Student: The target is ACP S-malonyltransferase from Gammaproteobacteria: MTINEQSYNLAFVFPGQGSQAVGMLGSLAATTPVVAQTFAQASDALGFDLWDLVANGPEADLNQTHNTQPAMLAAGVAVWRAWCEITAIRPAWMAGHSLGEYTALVCSGAMGFEDAIKLVAARGRLMQEAVPAGADQGG

The starting minibinder is: NIAIVYNSRNDKPKPLPSFDSDDELTMEDIREILLRAYERILIIIDSSDFLSDDDKKLYKNKVKEDIEKLKKADEDEIKNWLMGGFDGDDDDQ

Predicted structure:
């Protein structure tokens, strides 16, 4: 099917860590099959059921950075895919903060979703291994 | 923070093969994923309807510089690239 996508002078911005919550995306997932499909892809890449973690917790596990980052990436991609199903409106630019940079790379087509999921899981593990005893704690 | 020019469906890069590792990514796996992304960003820039030819040249040159740095990066530099992302400390390289 050929969709007449319309690019507008607007940007989509994707968040970093911090807004994850057990039960997030529950309403969208109930009406939008691409959400479950996106999380199934992420779960296959990770080797565990990421949706179960997002939907049912426990919250302590979701808040572990190595789980938070793939959960947030999968959530952002799921919302983007849902947007693309609902409307032909497309942004001219995509941007992201921290983890959200990888969400922008996937949604723009620069990075494959399953590779990005594995990469941000590794990013999360590296950040958990980084001990805050160092002198340079910026970004 | 990173800003990426969005392309229409017809200009999007072709799918990349995924890594089939059952285990954690190595630093070399991470380098490869990042290099693939930067090379696809070159395609996305070139295909933009919103950038002038001069801006395309400017942004492609900056991405090419980052590609060369990433090819030469040691493991600590790759970790920093991954964790600090594309904006590092205050939009550094």

Tutor: Every structure and effect here comes from a computer prediction rather than a measurement.

Student: Take glutamate in place of the binder's Ile2, tryptophan in place of Arg40 and leucine in place of Phe86. Ile2 pairs backbones with the target's Gly96 and touches Glu101, Arg40 meets Gly109 and Ala110, and Phe86 meets Glu101, Tyr102 and Leu105. Favourable or unfavourable?

Tutor: Strongly unfavourable, as predicted. Trp40 and Leu86 keep some contacts, but Glu2 loses its hold, perhaps repelled by the target's Glu101.

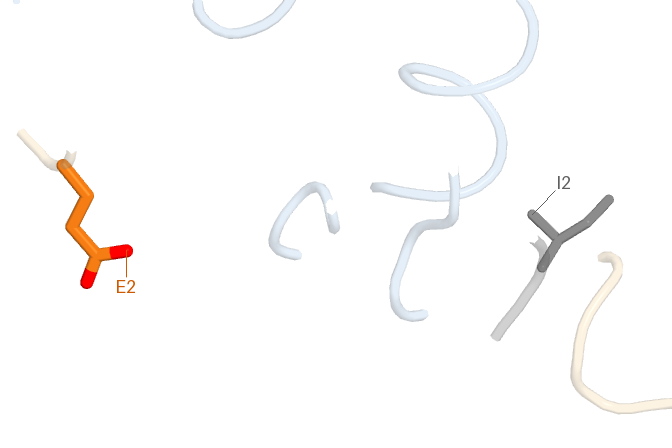
Glutamate in place of Ile2, old binder overlaid on the new pose; close-ups show old side chains gray, new ones orange and any target residues blue. Throughout, dashed lines are the polar contacts of just the one model drawn; the text counts only contacts that most of the models share.

Student: Should I prioritize serine in place of Tyr6 and tyrosine in place of Leu25? These loop residues touch the target's Trp80, Arg90, Pro91, Ala92, Met94 and Ser108, and its Lys118 and Leu119, respectively.

Tutor: No, predicted binding falls sharply. Ser6 detaches, Tyr25 only grazes its partners, and the pose shifts. Serine probably cannot fill the ring's space.

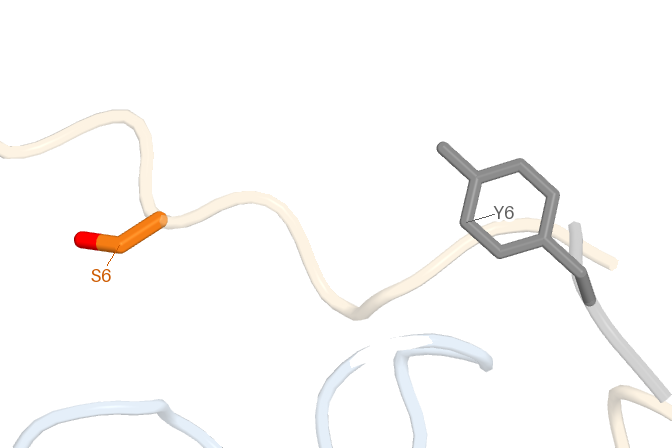
Serine in place of Tyr6, old binder overlaid on the new pose.

Student: How does a variant fare with lysine in place of Ile33, leucine in place of Arg40 and tyrosine in place of Phe50? Helical Ile33 touches the target's Met111, Asp115 and Leu119; Phe50 touches its Ser7, Ala92 and Trp93.

Tutor: Far worse, and the model cannot place it reliably. Burying lysine's charge against methionine and leucine is one possible cause.

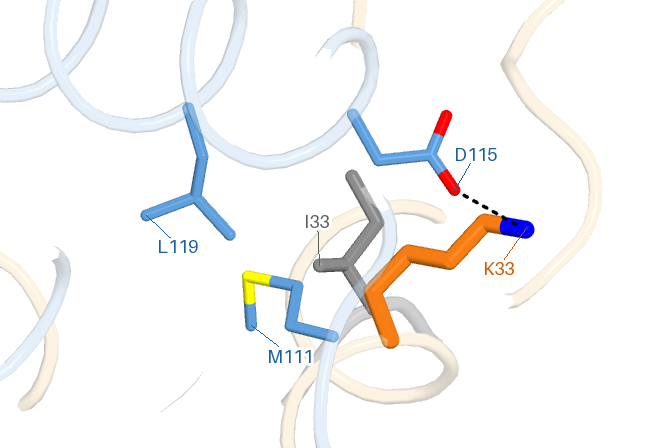
Lysine in place of Ile33, with target Met111, Asp115 and Leu119.

Student: Is stronger binding predicted with isoleucine in place of Pro13, which grazes the target's Gly109, and arginine in place of Lys79, which touches its Leu126?

Tutor: No, it appears comparable. Ile13 has no lasting partner, and Arg79 keeps Leu126, as one long basic side chain replacing another might. The starting design remains the running best.

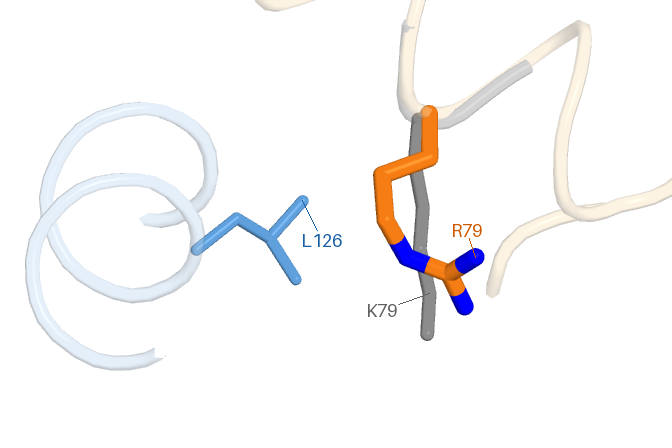
Arginine in place of Lys79, with target Leu126.

Student: Is glutamine in place of Asn1, with serine in place of Ile4, favourable? Asn1 hydrogen-bonds to the target's His97 and Glu101; strand residue Ile4 pairs with its Met94 and touches Ala104 and Leu105.

Tutor: Unfavourable, by prediction. Both positions let go, as does Ile2, and the pose moves. Small, polar serine may deprive the strand of a hydrophobic anchor.

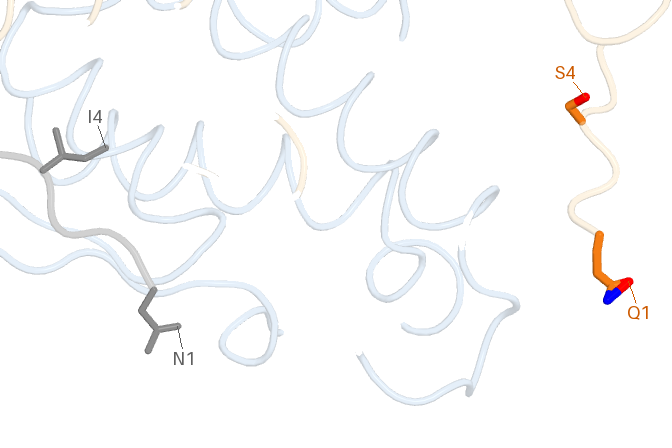
Serine in place of Ile4 and glutamine in place of Asn1, old binder overlaid on the new pose.

Student: Should I prioritize threonine in place of Ser21, which grazes the target's Lys118, and histidine in place of Phe50, the loop residue on its Ser7, Ala92 and Trp93?

Tutor: Yes, predicted binding rises, and both swaps enter the running best. Thr21 still only grazes Lys118 and His50 keeps just Ala92, so the contacts don't explain the gain.

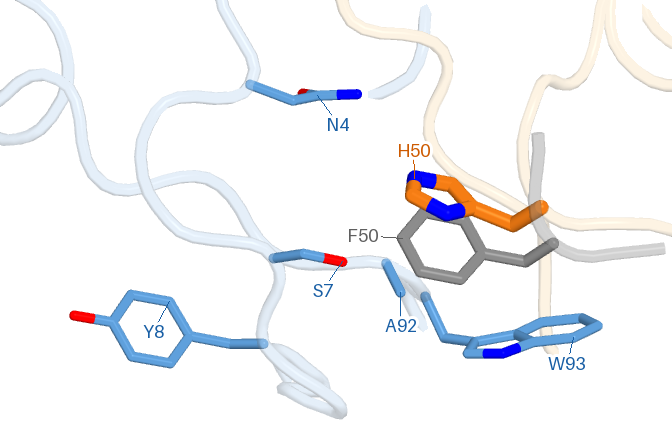
Histidine in place of Phe50, with target Ser7, Ala92 and Trp93.

Student: How about isoleucine in place of Ala3, aspartate in place of Ser18 and leucine in place of Phe19? Ala3 skims the target's Trp93 to Ala95, Ser18 skims Asp115, and Phe19's backbone bonds to Asp115 and Lys118.

Tutor: About equal in the model. Ile3 stays marginal, Asp18 nears the like-charged Glu114, and Leu19 rests against Asp115. These positions seem tolerant.

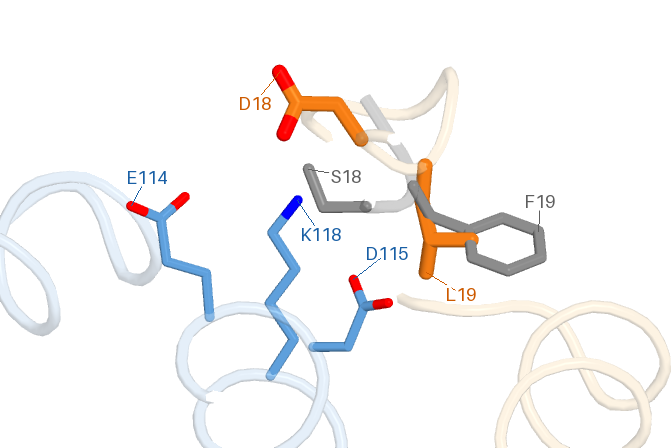
Aspartate in place of Ser18 and leucine in place of Phe19, with target Glu114, Asp115 and Lys118.

Student: Is stronger binding expected with valine in place of Thr21, proline in place of Arg40 and glutamine in place of Ile44? Thr21 grazes the target's Lys118; the other two, in the first helix, touch its Ala110.

Tutor: No, it appears weaker, despite new hydrogen bonds from Val21 to Lys118 and Gln44 to Ser108. Proline may distort the helix, whose Ala37 loses the target's Met111.

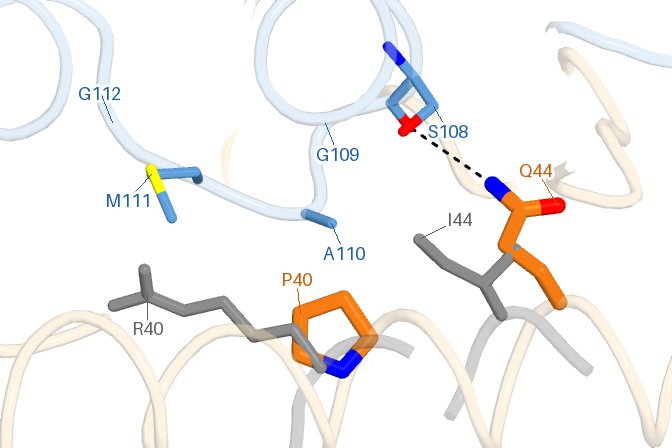
Proline in place of Arg40 and glutamine in place of Ile44, with target Ser108 to Gly112.

Student: Is arginine in place of Glu24, with tyrosine in place of Asp87, favourable? Glu24 forms a salt bridge with the target's Arg125; Asp87 lies near its Glu101.

Tutor: Unfavourable, the model says. Tyr87 finds no partner, and Arg24 sets one positive charge beside another, probably repelling Arg125.

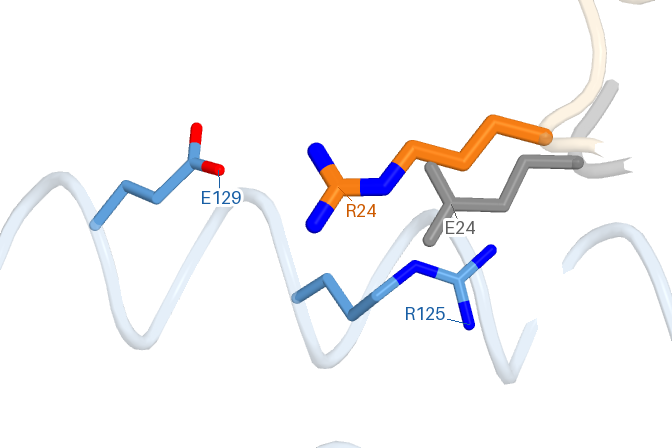
Arginine in place of Glu24, with target Arg125 and Glu129.

Student: Should I prioritize tryptophan in place of both Asp11 and Leu25, plus valine in place of Leu51? Asp11 forms a salt bridge with the target's Arg90, Leu25 touches its Lys118 and Leu119, and Leu51 its Trp93.

Tutor: No particular reason; predicted binding is unchanged. Trp25 keeps both partners and adds Asp115, perhaps offsetting Val51's looser contact and the lost salt bridges at binder positions 11 and 24.

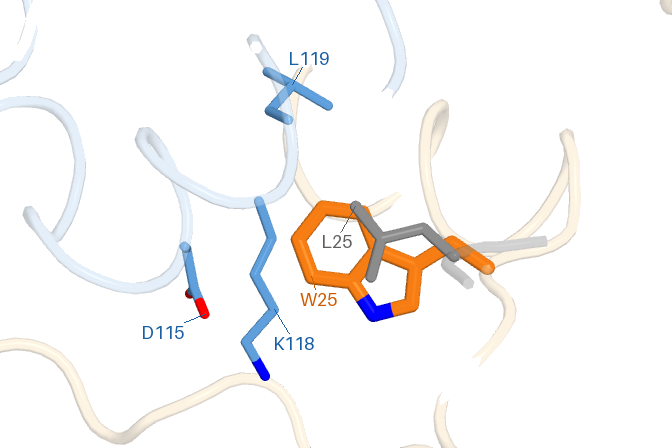
Tryptophan in place of Leu25, with target Asp115, Lys118 and Leu119.

Student: How do isoleucine in place of Ala3 and aspartate in place of Ser18, both lightly contacting positions, fare on their own?

Tutor: About level with the running best, by prediction. Ile3 reaches the target's Trp93, Asp18 nears its Glu114, and Glu24's salt bridge goes, so that bridge seems dispensable.

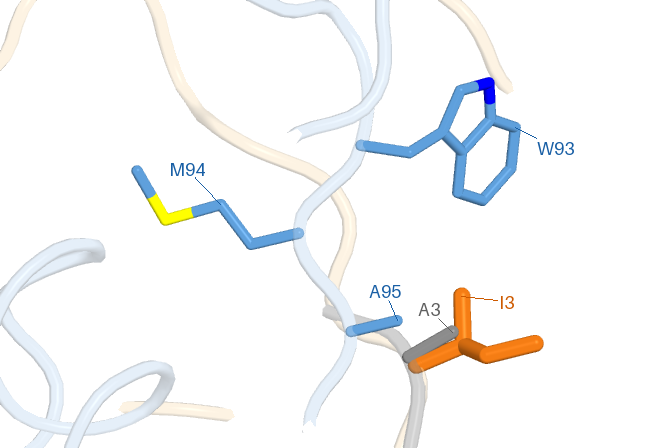
Isoleucine in place of Ala3, with target Trp93, Met94 and Ala95.

Student: Is stronger binding predicted with leucine in place of Gly84, which skims the target's Glu101, and histidine in place of Phe86, which meets its Glu101, Tyr102 and Leu105?

Tutor: No, it appears comparable. Neither new residue holds a steady contact, suggesting Phe86 matters less than its partners imply.

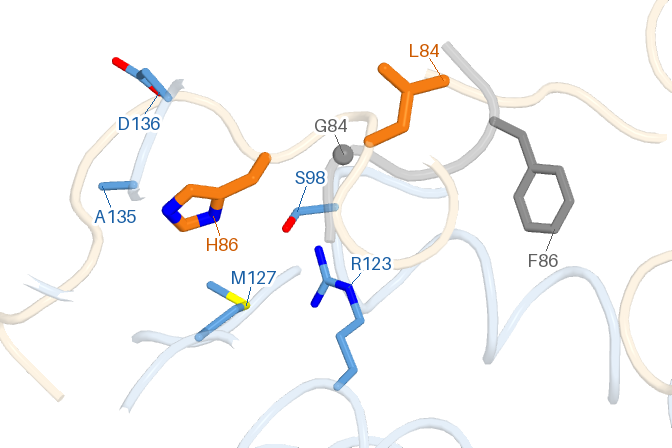
Histidine in place of Phe86 and leucine in place of Gly84, overlaid on the new pose with target Ser98, Arg123 and Met127.

Student: Is tryptophan in place of Asn1, with isoleucine in place of Met83, favourable? Asn1 bonds to the target's His97 and Glu101; helical Met83 meets its Arg123, Leu126 and Met127.

Tutor: Unfavourable, as modelled. Ile83 keeps those partners. Trp1 touches Val13, Gly96 and His97 but loses the hydrogen bond to His97, which bulk may not replace.

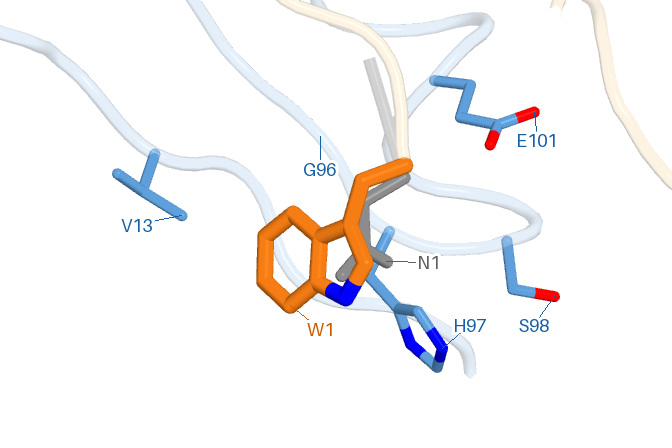
Tryptophan in place of Asn1, with target Val13, Gly96, His97 and Glu101.

Student: Should I prioritize phenylalanine in place of Ile4, tyrosine in place of His50 and methionine in place of Gly84? Ile4 touches the target's Ala104 and Leu105, His50 its Ala92, and Gly84 skims its Glu101.

Tutor: No, predicted binding falls. Phe4 and Tyr50 keep their partners, Met84 has none, and Asn1 loses its bond to Glu101. A ring may crowd the strand, though the contacts leave the cause unclear.

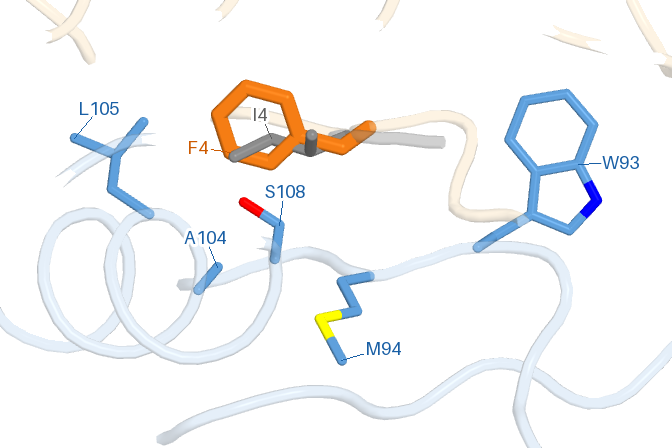
Phenylalanine in place of Ile4, with target Met94, Ala104 and Leu105.

Student: How does glycine in place of Ile2 fare, with asparagine in place of Asp11? Ile2 holds the target's Gly96 and Glu101, and Asp11 its Arg90.

Tutor: Far worse in the prediction. Both positions detach, and so does Asn1. Asp11's bridge went earlier without net harm, so flexible glycine probably unravels the strand's tip.

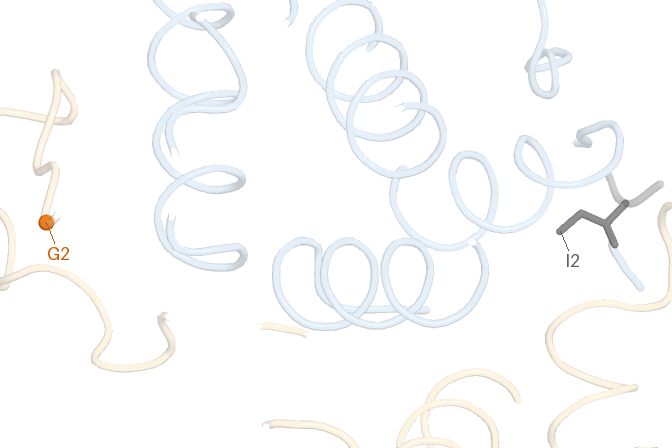
Glycine in place of Ile2, old binder overlaid on the new pose.

Student: Is stronger binding expected with leucine in place of both Ile2 and Asn10, and isoleucine in place of Val5? Ile2 pairs with the target's Gly96, Val5 touches its Trp93, and Asn10 grazes its Ser108.

Tutor: No, it appears comparable. Leu10 has no partner, Ile5 keeps Trp93, and Leu2 stays paired while reaching Leu105. Similar hydrophobic side chains apparently preserve the strand.

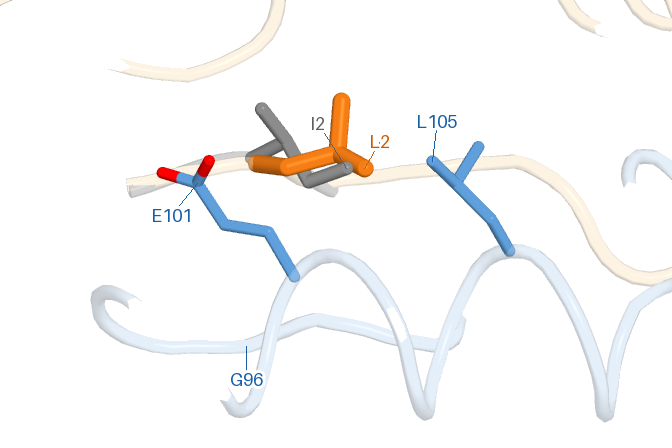
Leucine in place of Ile2, with target Gly96, Glu101 and Leu105.

Student: Are aspartate in place of Ser18, leucine in place of Ile41 and arginine in place of Tyr59 favourable? Ser18 grazes the target's Asp115, helical Ile41 touches its Leu105 and Ala110, and Tyr59 skims its Trp93.

Tutor: Favourable, by prediction; all three join the running best. Asp18 touches Glu114 despite their like charges, Leu41 keeps both partners, and Arg59 settles against Trp93. Arginine suits aromatic rings, but no swap's share is isolated.

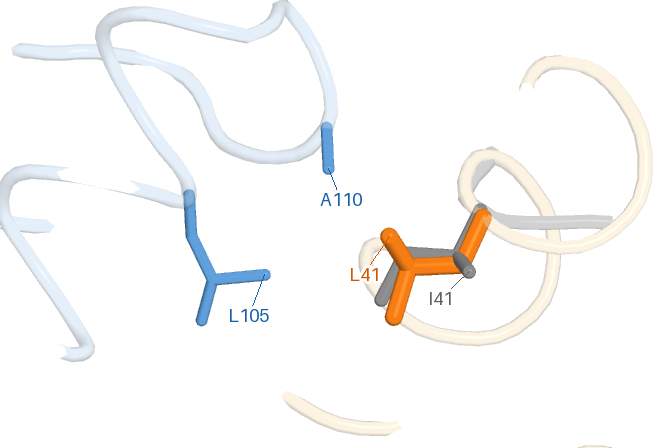
Leucine in place of Ile41, with target Leu105 and Ala110.

Student: Should I now prioritize isoleucine in place of Ala3 and leucine in place of Phe19? Ala3 skims the target's Trp93 to Ala95, and Phe19 its Asp115 and Lys118.

Tutor: No particular reason; predicted binding holds steady. Ile3 reaches Trp93, while Leu19 and Asp18 gain hydrogen bonds around Asp115. Extra contacts here seem to add little.

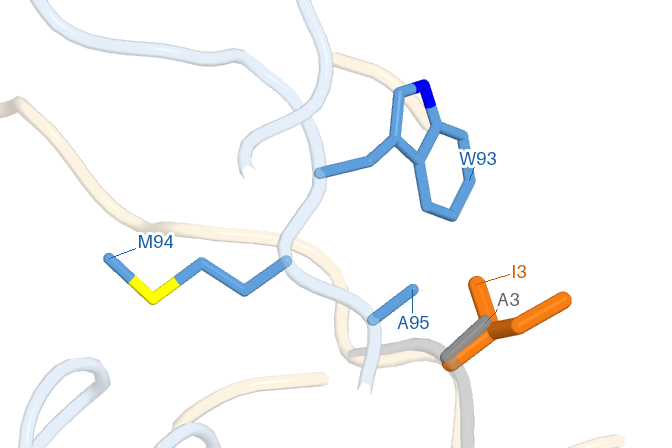
Isoleucine in place of Ala3, with target Trp93, Met94 and Ala95.

Student: How do glutamine in place of Asn1, glycine in place of Ile2 and valine in place of Ser8 fare? Asn1 and Ile2 hold the target's Gly96, His97, Glu101 and Leu105; Ser8 touches its Arg90.

Tutor: Worse, the model suggests. Gln1 keeps only Glu101, Gly2 loses its backbone pairing, and Val8 detaches. The strand's tip again seems to loosen.

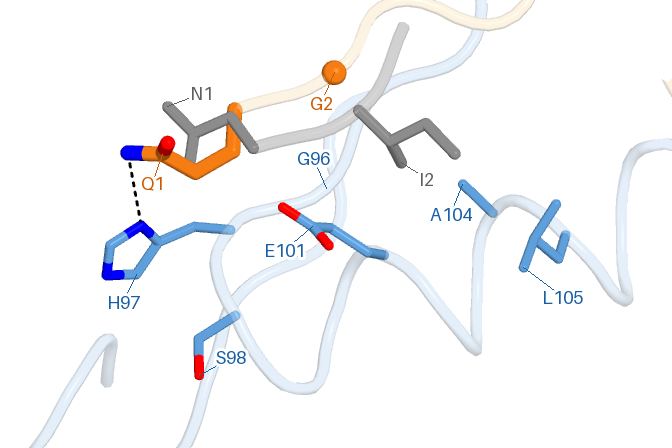
Glutamine in place of Asn1 and glycine in place of Ile2, with target Gly96, His97, Glu101 and Leu105.

Student: Which design is best overall?

Tutor: The one carrying Asp18, Thr21, Leu41, His50 and Arg59, predicted with a confident interface to bind far better than the start: NIAIVYNSRNDKPKPLPDFDTDDELTMEDIREILLRAYERLLIIIDSSDHLSDDDKKLRKNKVKEDIEKLKKADEDEIKNWLMGGFDGDDDDQ

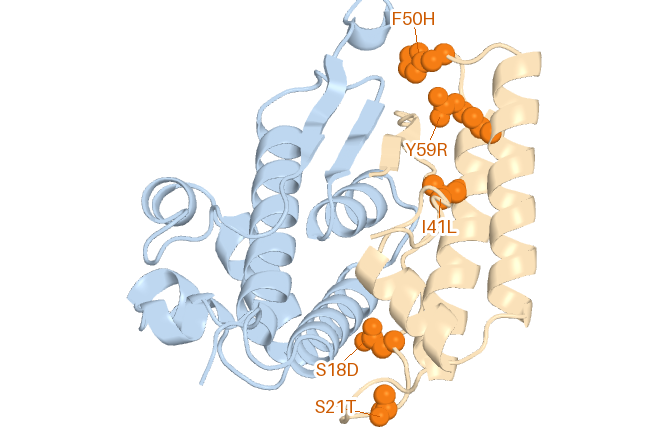
The final complex, target pale blue and binder pale orange, with side chains that differ from the start as orange spheres.

Student: What does this target want from a binder?

Tutor: The predictions favour a strand paired with the target's Ala92, Met94 and Gly96. On the binder, that means Asn1 for hydrogen bonding, isoleucine or leucine at 2, isoleucine at 4 and Tyr6's ring. Hydrophobic Leu25, Ile33, Leu41, Leu82 and Met83 cover the target's helical face from Tyr102 to Met127. The predicted gains come with Thr21 plus His50, then Asp18, Leu41 and Arg59 together.

Since swaps come in groups, the warnings are inferences: avoid glycine or glutamate at binder position 2, serine at 4 or 6, lysine at 33, proline at 40, and a positive charge facing the target's Arg125.